# Designing a minibinder against an FHA domain: a residue-by-residue walk-through

The target is an FHA domain-containing protein from a Deltaproteobacteria bacterium.

Target sequence: MRFRLRNFTDKNLYPLTGLLKQIGRGMDCDIVIADPAVSRLHARLEKSGEGWVIVDLESRNGTKVNGESVREKILNPGDVIQIGGTSLKFEIDDQAEDPGESTRAGQNQAETPGVFSRLFPRKNKK

Starting binder, a minibinder of 63 residues: SDAYREAIRYALRVFRRNRDVFRLLLPYSKARGGEDAREDIEESKEAIQIYERGIAYLERLLQ

Structure prediction before any mutation:
């Protein structure tokens, strides 16, 4: 079974693939959020068996799931993650190909955005 | 259809979105000011530059 995050504000979708996704406003994150109240490295999602766990990375403003502050939580479908002023829904990524027509046409679907930045890491410039 | 070209178009949408993230963050960091904002300002400038170079490269692949 596959999962994704949905950003409530801009409707961006973030498919959860692989084993680990970092979330934050920093360019090194896999999921990059345009929210100044989000820490550079705010939280991570770790694959755990059939599901996913969210782990707060000692963020400045904390991580909430369904309104409750968490350090770590196993996510259930429908859970709402809050970081800064951003809300993300954890949901099943349905295989229905053409409901995605308007989702794909009207929303930015993301591969792991931080992969490019990990291939070209930040360095001291000359 | 050309799956290779569709993958490039998808990557362009992601790069443009990420560039726009840092374009949105930059003025907030500048308004905050001070030494505490300096790293955020520099990161946003670098991110915009890197993604703009990537966008230009990917656009050339579609020509």
């Amino acid at each position: 079974m596959r999962f994704r995050l949905r950003n409530f504000t801009d409707k961006n979708l973030y498919p959860l693939t692989g084993l680990l996704k970092q979330i934050g406003r920093g360019m090194d994150c896999d999921i990059v959020i345009a929210d100044p109240a989000v820490s550079r490295l705010h939280a991570r999602l770790e694959k755990s068996g059939e599901g996913w766990v969210i782990v707060d990375l000692e963020s400045r403003n904390g991580t909430k799931v369904n309104g409750e502050s968490v350090r770590e939580k196993i996510l259930n479908p429908g859970d709402v993650i809050q970081i800064g002023g951003t809300s993300l829904k954890f949901e099943i990524d349905d295989q229905a190909e053409d409901p995605g027509e308007s989702t794909r046409a009207g929303q930015n679907q993301a591969e792991t955005p931080g992969v490019f930045s990990r291939l070209f890491p930040r360095k001291n410039k000359k | 259809s050309d799956a290779y070209r569709e993958a490039i178009r998808y990557a362009l949408r992601v790069f443009r979105r990420n560039r726009d993230v840092f374009r949105l963050l930059l003025p907030y960091s500048k308004a905050r000011g001070g030494e505490d904002a300096r790293e955020d300002i520099e990161e946003s400038k670098e991110a915009i530059q890197i993604y703009e170079r990537g966008i230009a490269y990917l656009e050339r692949l579609l020509q």

All the structures and binding outcomes described here were computed from predicted interfaces; nothing has been measured in the laboratory.

## The Met27 and Arg40 patch, and its neighbors

The first candidate carried two substitutions: valine in place of Leu25, on the binder's first helix, and aspartate in place of Glu43, on its second. It was a far poorer predicted binder than the starting design, which remained the template. In the template, binder Leu25 lay against target Ala34, Asp35 and Pro36. Binder Glu43 hydrogen-bonded to the backbone of target Met27 and paired its charge with target Arg40 and Arg122. With the substitutions, the model no longer placed the binder reliably, so no new contacts can be read. Both new side chains are shorter than the old ones, which may have cost reach, but the two effects cannot be separated.

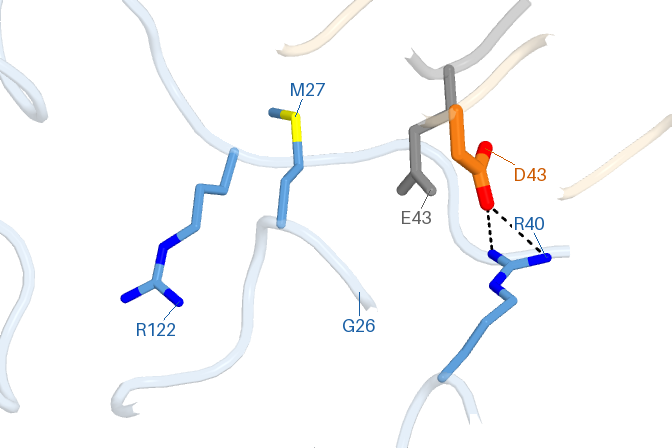
Aspartate in place of binder Glu43, with the old side chain in gray, the new one in orange and target residues Gly26, Met27, Arg40 and Arg122 in blue. In every panel, a dashed line is a polar contact in that particular model; the text counts only contacts that most of the models share.

The next candidate placed aspartate in place of Tyr28, near the end of the binder's first helix, and threonine in place of Glu43. Predicted binding was sharply reduced, and the template stayed as it was. Binder Tyr28 had rested on target Pro36, while Glu43 made the contacts already described. Again the model settled on no dependable arrangement. Threonine has no charge to offer the target's arginines, a plausible part of the loss, though the change at Tyr28 may have contributed.

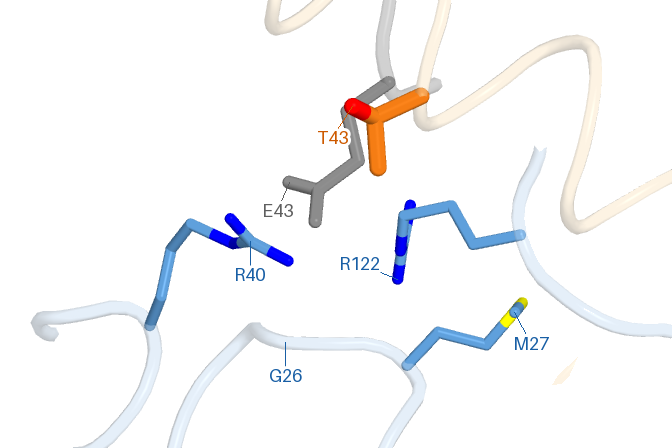
Threonine in place of binder Glu43, near target residues Gly26, Met27, Arg40 and Arg122.

A single substitution followed: tyrosine in place of Glu43. It underperformed the template in silico by a wide margin and was not carried forward. Here the effect belongs to position 43 alone. The glutamate's charge pairs with target Arg40 and Arg122 were no longer available, and the predicted complex lost its definition. An uncharged ring probably could not replace a negative charge facing two arginines.

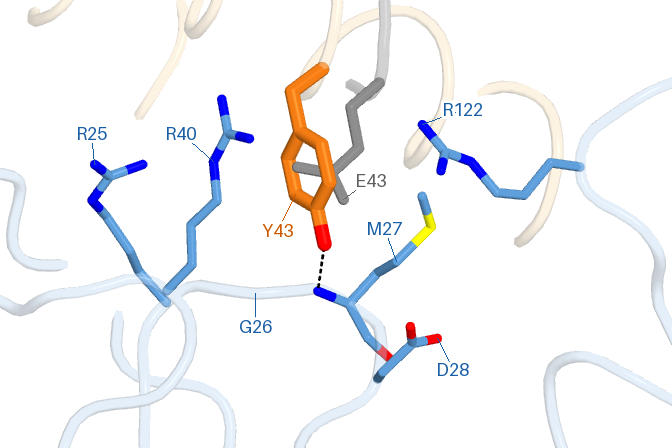
Tyrosine in place of binder Glu43, with target residues Arg25, Gly26, Met27, Asp28, Arg40 and Arg122.

Two substitutions came together in the next candidate: arginine in place of Phe22, on the first helix, and arginine in place of Glu46, on the second. Binding was predicted to weaken greatly, so the template was kept. Binder Phe22 had sat against target Gly26, Met27 and Val32, and binder Glu46 had formed a salt bridge with target Arg122. Neither new side chain could be assigned contacts with any confidence. A charged group probably suits the largely nonpolar surroundings of Phe22 poorly, but this pair does not show which substitution did the damage.

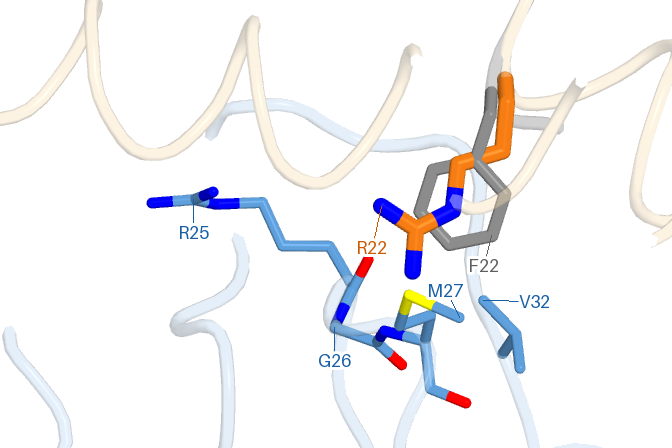
Arginine in place of binder Phe22, laid onto the earlier design's pose, with target residues Arg25, Gly26, Met27 and Val32.

Leucine in place of Glu43 was then tried alone. This candidate was a much poorer predicted binder, and the template did not change. Leucine is close to glutamate in size but has neither its charge nor its hydrogen-bonding group. The model again gave no trustworthy placement, so the evidence is the outcome itself. It suggests that filling the space beside target Met27 was not enough without the polar contacts.

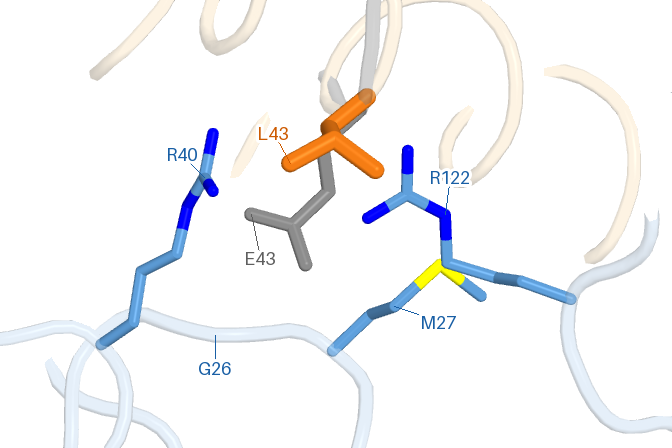
Leucine in place of binder Glu43, laid onto the earlier design's pose, with target residues Gly26, Met27, Arg40 and Arg122.

## Around Ala34 and Arg122

The next candidate combined alanine in place of Val21, on the first helix, with arginine in place of Glu46, on the second. It outperformed the template in silico and became the new template. Binder Val21 had touched target Val32 and Ala34; the smaller Ala21 kept only Ala34. Binder Asn18 picked up Val32 as the pose shifted, and binder Tyr10 let go of target Ala110. At position 46, a salt bridge with target Arg122 gave way to two like charges close together, which should be unfavorable. The contacts therefore do not explain the gain, and neither substitution can claim it.

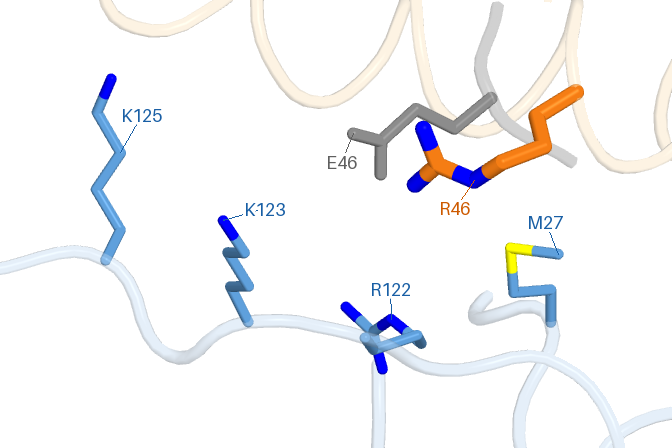
Arginine in place of binder Glu46, near target residues Met27, Arg122, Lys123 and Lys125.

Near the start of the first helix, arginine replaced Tyr4 and glutamine replaced Glu6. Predicted binding was essentially unchanged, and the template was retained. Neither position held a lasting contact with the target before or after. The pose moved a little, and binder Ala21 lost its touch on target Ala34, as did binder Glu43 on target Gly26. The flat result is what one might expect from side chains that lie outside the interface.

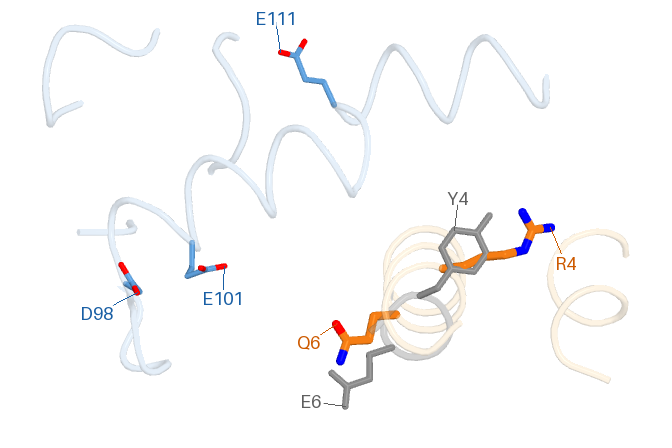
Arginine in place of binder Tyr4 and glutamine in place of binder Glu6, with target residues Asp98, Glu101 and Glu111.

Tyrosine in place of Leu25 came next, as a lone substitution. Binding was predicted to be far weaker, and the template stood. In this template, binder Leu25 nestled among target Arg25, Ala34, Asp35 and Pro36. With tyrosine there, no reliable complex emerged. The larger ring was probably too bulky for the space that leucine had filled.

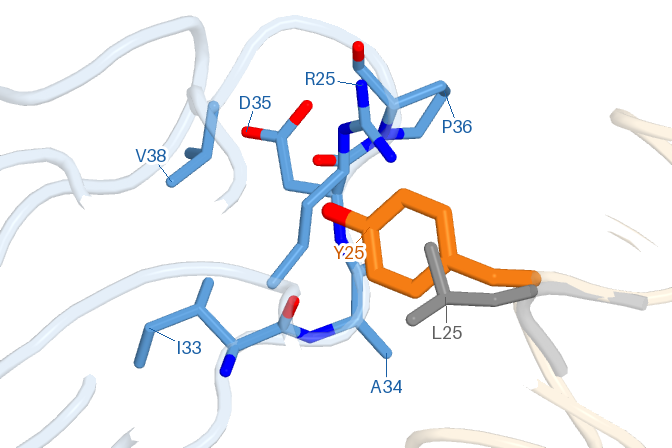
Tyrosine in place of binder Leu25, laid onto the earlier design's pose, with target residues Arg25, Ile33, Ala34, Asp35, Pro36 and Val38.

## The Phe116 face and the Pro15 corner

On the second helix, histidine was placed in place of Tyr51. The candidate scored level with the template in silico and was not adopted. Both the old tyrosine and the new histidine lay against target Phe116, while binder Ala21 lost its contact with target Ala34 in a slight shift. Since histidine is also aromatic, it could plausibly take over the same role beside the phenylalanine.

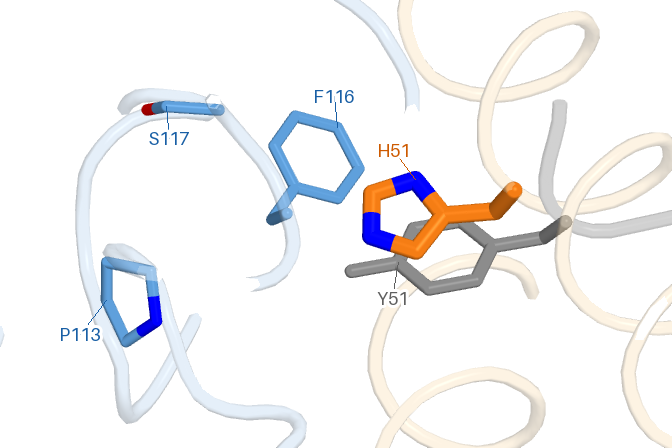
Histidine in place of binder Tyr51, near target residues Pro113, Phe116 and Ser117.

Four substitutions arrived together in the next candidate: lysine in place of Ser1, asparagine in place of Tyr10, phenylalanine in place of Arg17 and tryptophan in place of Glu43. It was a drastically poorer predicted binder, so the template was unchanged. Ser1 had no steady contact with the target. Binder Tyr10 had leaned on target Pro15 and Gln109, and binder Arg17 had packed against target Asn12 and Tyr14 while hydrogen-bonding to the backbone of Leu13. Glu43 still held target Met27, Arg40 and Arg122. Losing the charge at position 43 is a likely contributor, given the single substitutions there, but the other changes cannot be cleared.

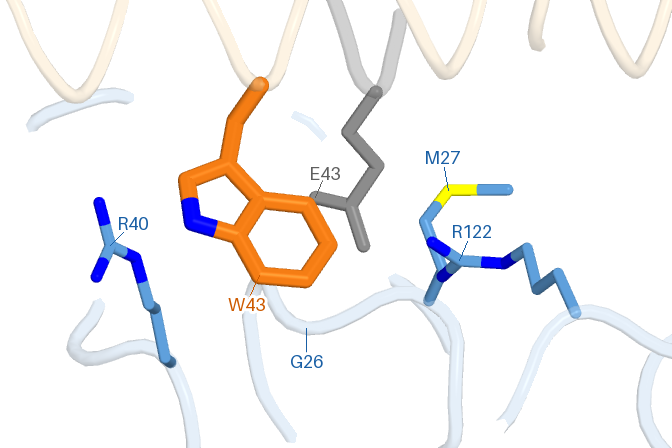
Tryptophan in place of binder Glu43, with target residues Gly26, Met27, Arg40 and Arg122.

Next, phenylalanine stood in place of Tyr10, the only change made. Binding was predicted to be stronger, and this candidate became the template. The ring stayed against target Pro15 but exchanged target Gln109 for Ala105 as the pose adjusted. Phenylalanine is tyrosine without the hydroxyl, so the gain may reflect a less polar side chain meeting proline and alanine.

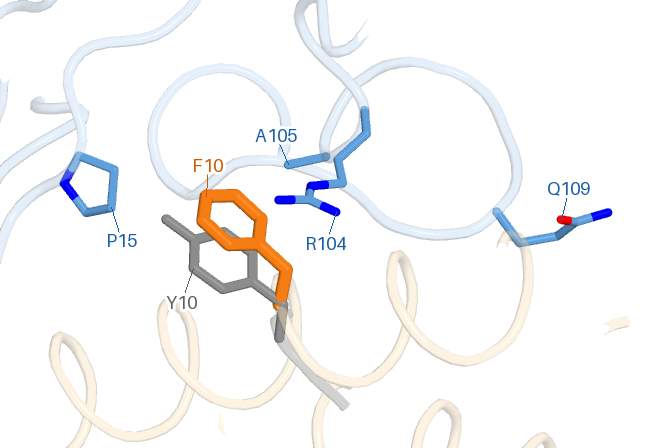
Phenylalanine in place of binder Tyr10, near target residues Pro15, Arg104, Ala105 and Gln109.

## The second helix over Met27 and Phe120

Another candidate had four substitutions, all on the second helix: glutamine in place of Glu39, arginine in place of Glu43, glutamate in place of Ala47 and tryptophan in place of Leu58. Its predicted binding was heavily reduced, and it was set aside. Binder Glu39 had only grazed target Arg40, and Leu58 had no steady target contact. Glu43 had bonded to target Met27 and paired with target Arg40, while Ala47 had also rested on Met27. The new arginine would bring positive charge toward target Arg40, a likely source of repulsion, though the four effects remain entangled.

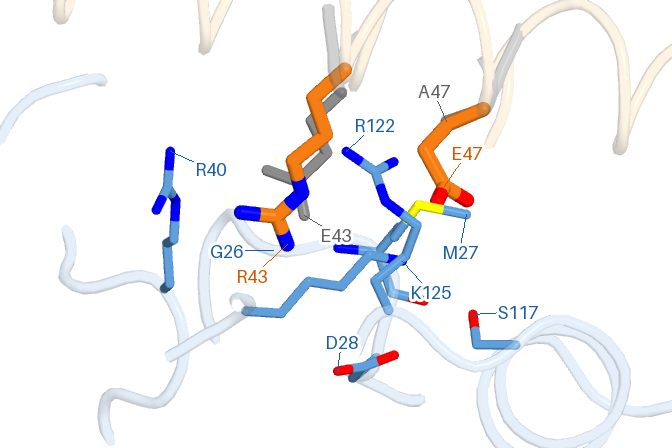
Arginine in place of binder Glu43 and glutamate in place of binder Ala47, laid onto the earlier design's pose, with target residues Gly26, Met27, Asp28, Arg40, Ser117, Arg122 and Lys125.

The following candidate put glycine in place of Ala7, serine in place of Asp40, isoleucine in place of Arg46 and glutamate in place of Ile50. It fell far behind the template in silico, which was therefore kept. Binder Ala7 had touched target Arg104, and binder Asp40 had bridged target Arg25 and Arg40. Arg46 had sat near the like-charged target Arg122, and Ile50 had packed against target Phe116 and Phe120. Putting a charge where isoleucine met two phenylalanines, and removing one facing two arginines, both look unfavorable; the result cannot rank them.

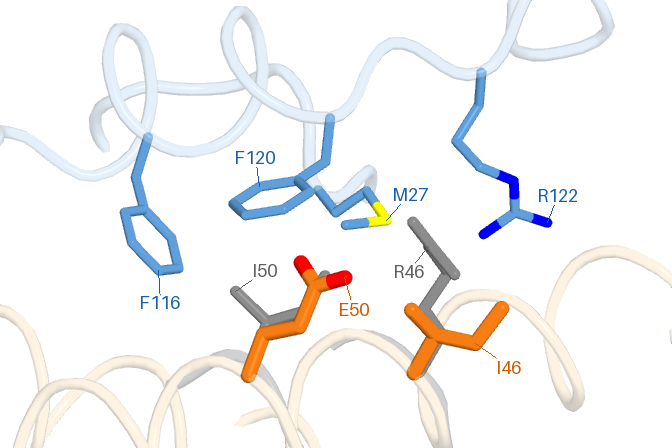
Glutamate in place of binder Ile50 and isoleucine in place of binder Arg46, laid onto the earlier design's pose, with target residues Met27, Phe116, Phe120 and Arg122.

Tyrosine in place of Glu43 was tested again, now on the improved template. Binding was once more predicted to be much weaker, and the template held. This time the model did give a readable complex. Tyr43 still hydrogen-bonded to the backbone of target Met27 and lay against target Gly26, Met27 and Arg40. Several neighbors even gained contacts. What disappeared was the salt bridge with target Arg40, so the missing negative charge is the likeliest reason.

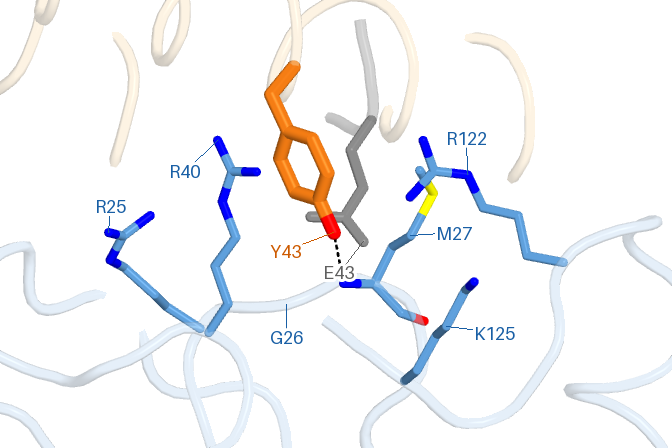
Tyrosine in place of binder Glu43 on the newer template, with target residues Arg25, Gly26, Met27, Arg40, Arg122 and Lys125.

## The Thr112 to Arg118 stretch and the outer side of the first helix

The next candidate carried valine in place of Ile8, glutamate in place of Ala11, glutamine in place of Lys30 and glutamate in place of Tyr57. It was a better predicted binder and became the template. None of the four original residues had a steady target contact. Afterward, binder Val8 and Glu11 made slight contact with target Thr112, and Gln30 still touched nothing. Binder Glu57 reached target Val115 and formed a salt bridge with target Arg118, while binder Leu58 also gained Val115. The new pairing of opposite charges may have helped, but the group was never split up.

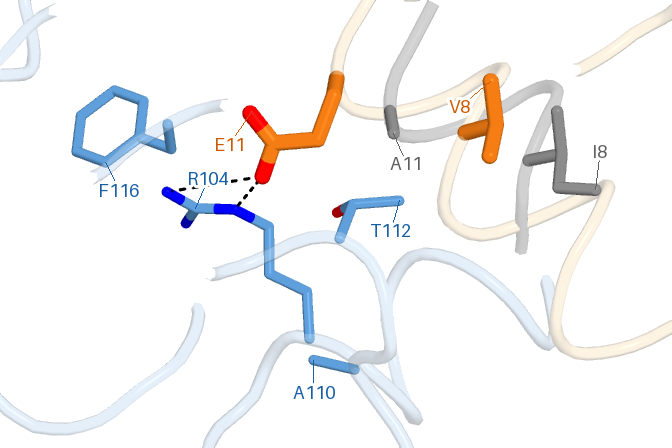
Glutamate in place of binder Ala11 and valine in place of binder Ile8, near target residues Arg104, Ala110, Thr112 and Phe116.

Arginine then took the place of Pro27, late in the first helix. Predicted binding was improved, and the substitution was carried forward. Neither the proline nor the arginine had a steady contact with the target, and binder Leu25 even lost its touch on target Asp35. The interface thus offers no explanation. Because proline fits poorly within a helix and arginine fits well, the benefit may have come from a steadier binder.

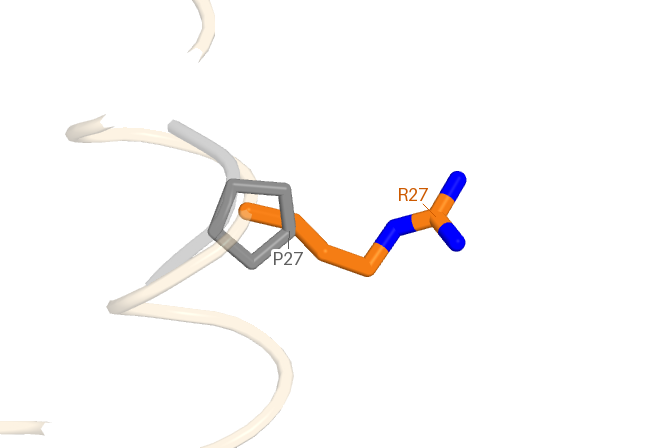
Arginine in place of binder Pro27, where no target residue is close enough to be drawn.

## Back along the second helix

The next four substitutions were glycine in place of Asp40, phenylalanine in place of Tyr51, arginine in place of Gly54 and glutamine in place of Glu57. Together they were predicted to weaken binding severely, and the template was retained. Gly40 lost the salt bridges that Asp40 had made with target Arg25 and Arg40. Binder Phe51 moved from target Phe120 to a faint touch on Met27, while binder Arg54 and Gln57 now lay against Phe120. Binder Glu43 also lost its hold on Met27, and binder Asn18 its hydrogen bond to the backbone of target Asp30. The lost charge pairs are a reasonable suspect, not a proven one.

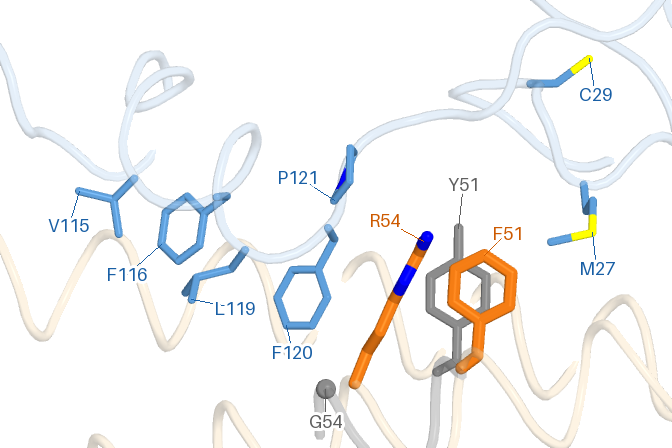
Phenylalanine in place of binder Tyr51 and arginine in place of binder Gly54, with target residues Met27, Cys29, Val115, Phe116, Leu119, Phe120 and Pro121.

Another candidate combined isoleucine in place of Tyr28, tyrosine in place of Glu43, glutamate in place of Arg46 and lysine in place of Tyr51. It matched the template in silico, so the template did not change. Binder Ile28 kept target Pro36. Tyr43 kept its hydrogen bond to target Met27 but again lost the salt bridge with Arg40. Binder Glu46 packed more fully on Met27 than Arg46 had, whereas Lys51 gave up Phe120. Tyrosine at position 43 had been costly alone, so something in this combination presumably compensated; the contacts do not say what.

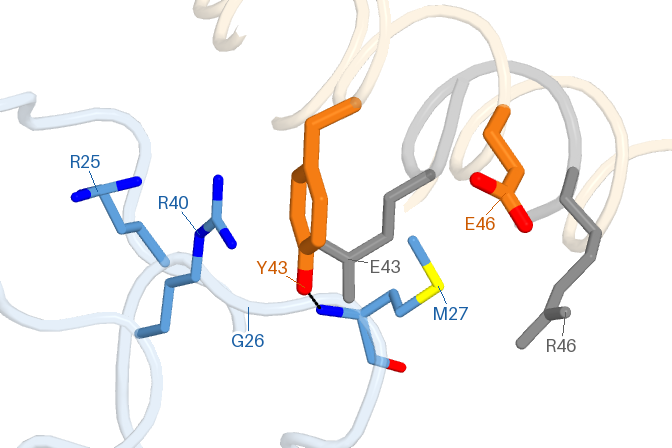
Tyrosine in place of binder Glu43 and glutamate in place of binder Arg46, with target residues Arg25, Gly26, Met27 and Arg40.

Threonine in place of Ala7, lysine in place of Arg13, phenylalanine in place of Glu43 and tryptophan in place of Ile50 made up the next candidate. It was a far poorer predicted binder and was not carried forward. Binder Ala7 had brushed target Ala110 and Glu111, and Arg13 had no steady contact. Glu43 had its usual bonds to target Met27 and Arg40, and Ile50 sat on target Leu119 and Phe120. No dependable complex was predicted. Phenylalanine removes the charge facing Arg40, and tryptophan may be too large beside Leu119 and Phe120, but neither effect was isolated.

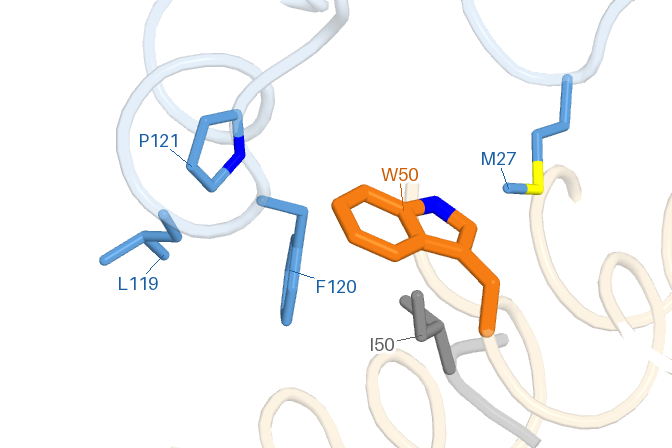
Tryptophan in place of binder Ile50, near target residues Met27, Leu119, Phe120 and Pro121.

The template at this point, unchanged since arginine replaced Pro27, was the best design overall and a far better predicted binder than the starting one.

Best design: SDAYREAVRFELRVFRRNRDAFRLLLRYSQARGGEDAREDIEESKRAIQIYERGIAELERLLQ

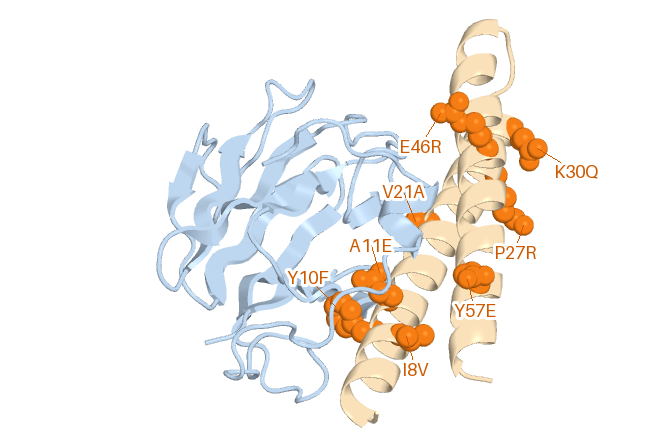
The whole final complex, with the target in pale blue, the binder in pale orange and the side chains that differ from the start shown as orange spheres.

## What this target wants from a binder

The predictions favor a negative charge on the second helix facing target Arg40. Glutamate at binder position 43 is the best-supported choice, since it also hydrogen-bonds to the backbone of target Met27. Leucine and tyrosine there were each costly alone. Tyrosine was tolerated only alongside three other changes, so the rule is strong but not absolute. Binder Asp40, which pairs with target Arg25 and Arg40, also looks worth keeping, although its replacements were tested only in groups.

Along the first helix, the predictions favor nonpolar side chains of the right size. Leucine suits position 25, beside target Ala34; tyrosine there was harmful alone. Phenylalanine at position 22 meets target Gly26, Met27 and Val32, and a charge there is best avoided, with some doubt because it was tested in a pair. Phenylalanine at position 10, against target Pro15, was favored over tyrosine. Isoleucine at position 50, against target Leu119 and Phe120, is a sensible choice, though glutamate and tryptophan there failed only in company.

Other positions appear more forgiving. Position 51 accepted histidine alone and lysine within a group. Alanine at 21 with arginine at 46, and glutamate at 57 with its three companions, accompanied gains whose sources remain unknown; the salt bridge from Glu57 to target Arg118 is absent from the final interface. Finally, arginine in place of Pro27 suggests that residues away from the target deserve attention too, and that a proline late in a binding helix is worth questioning.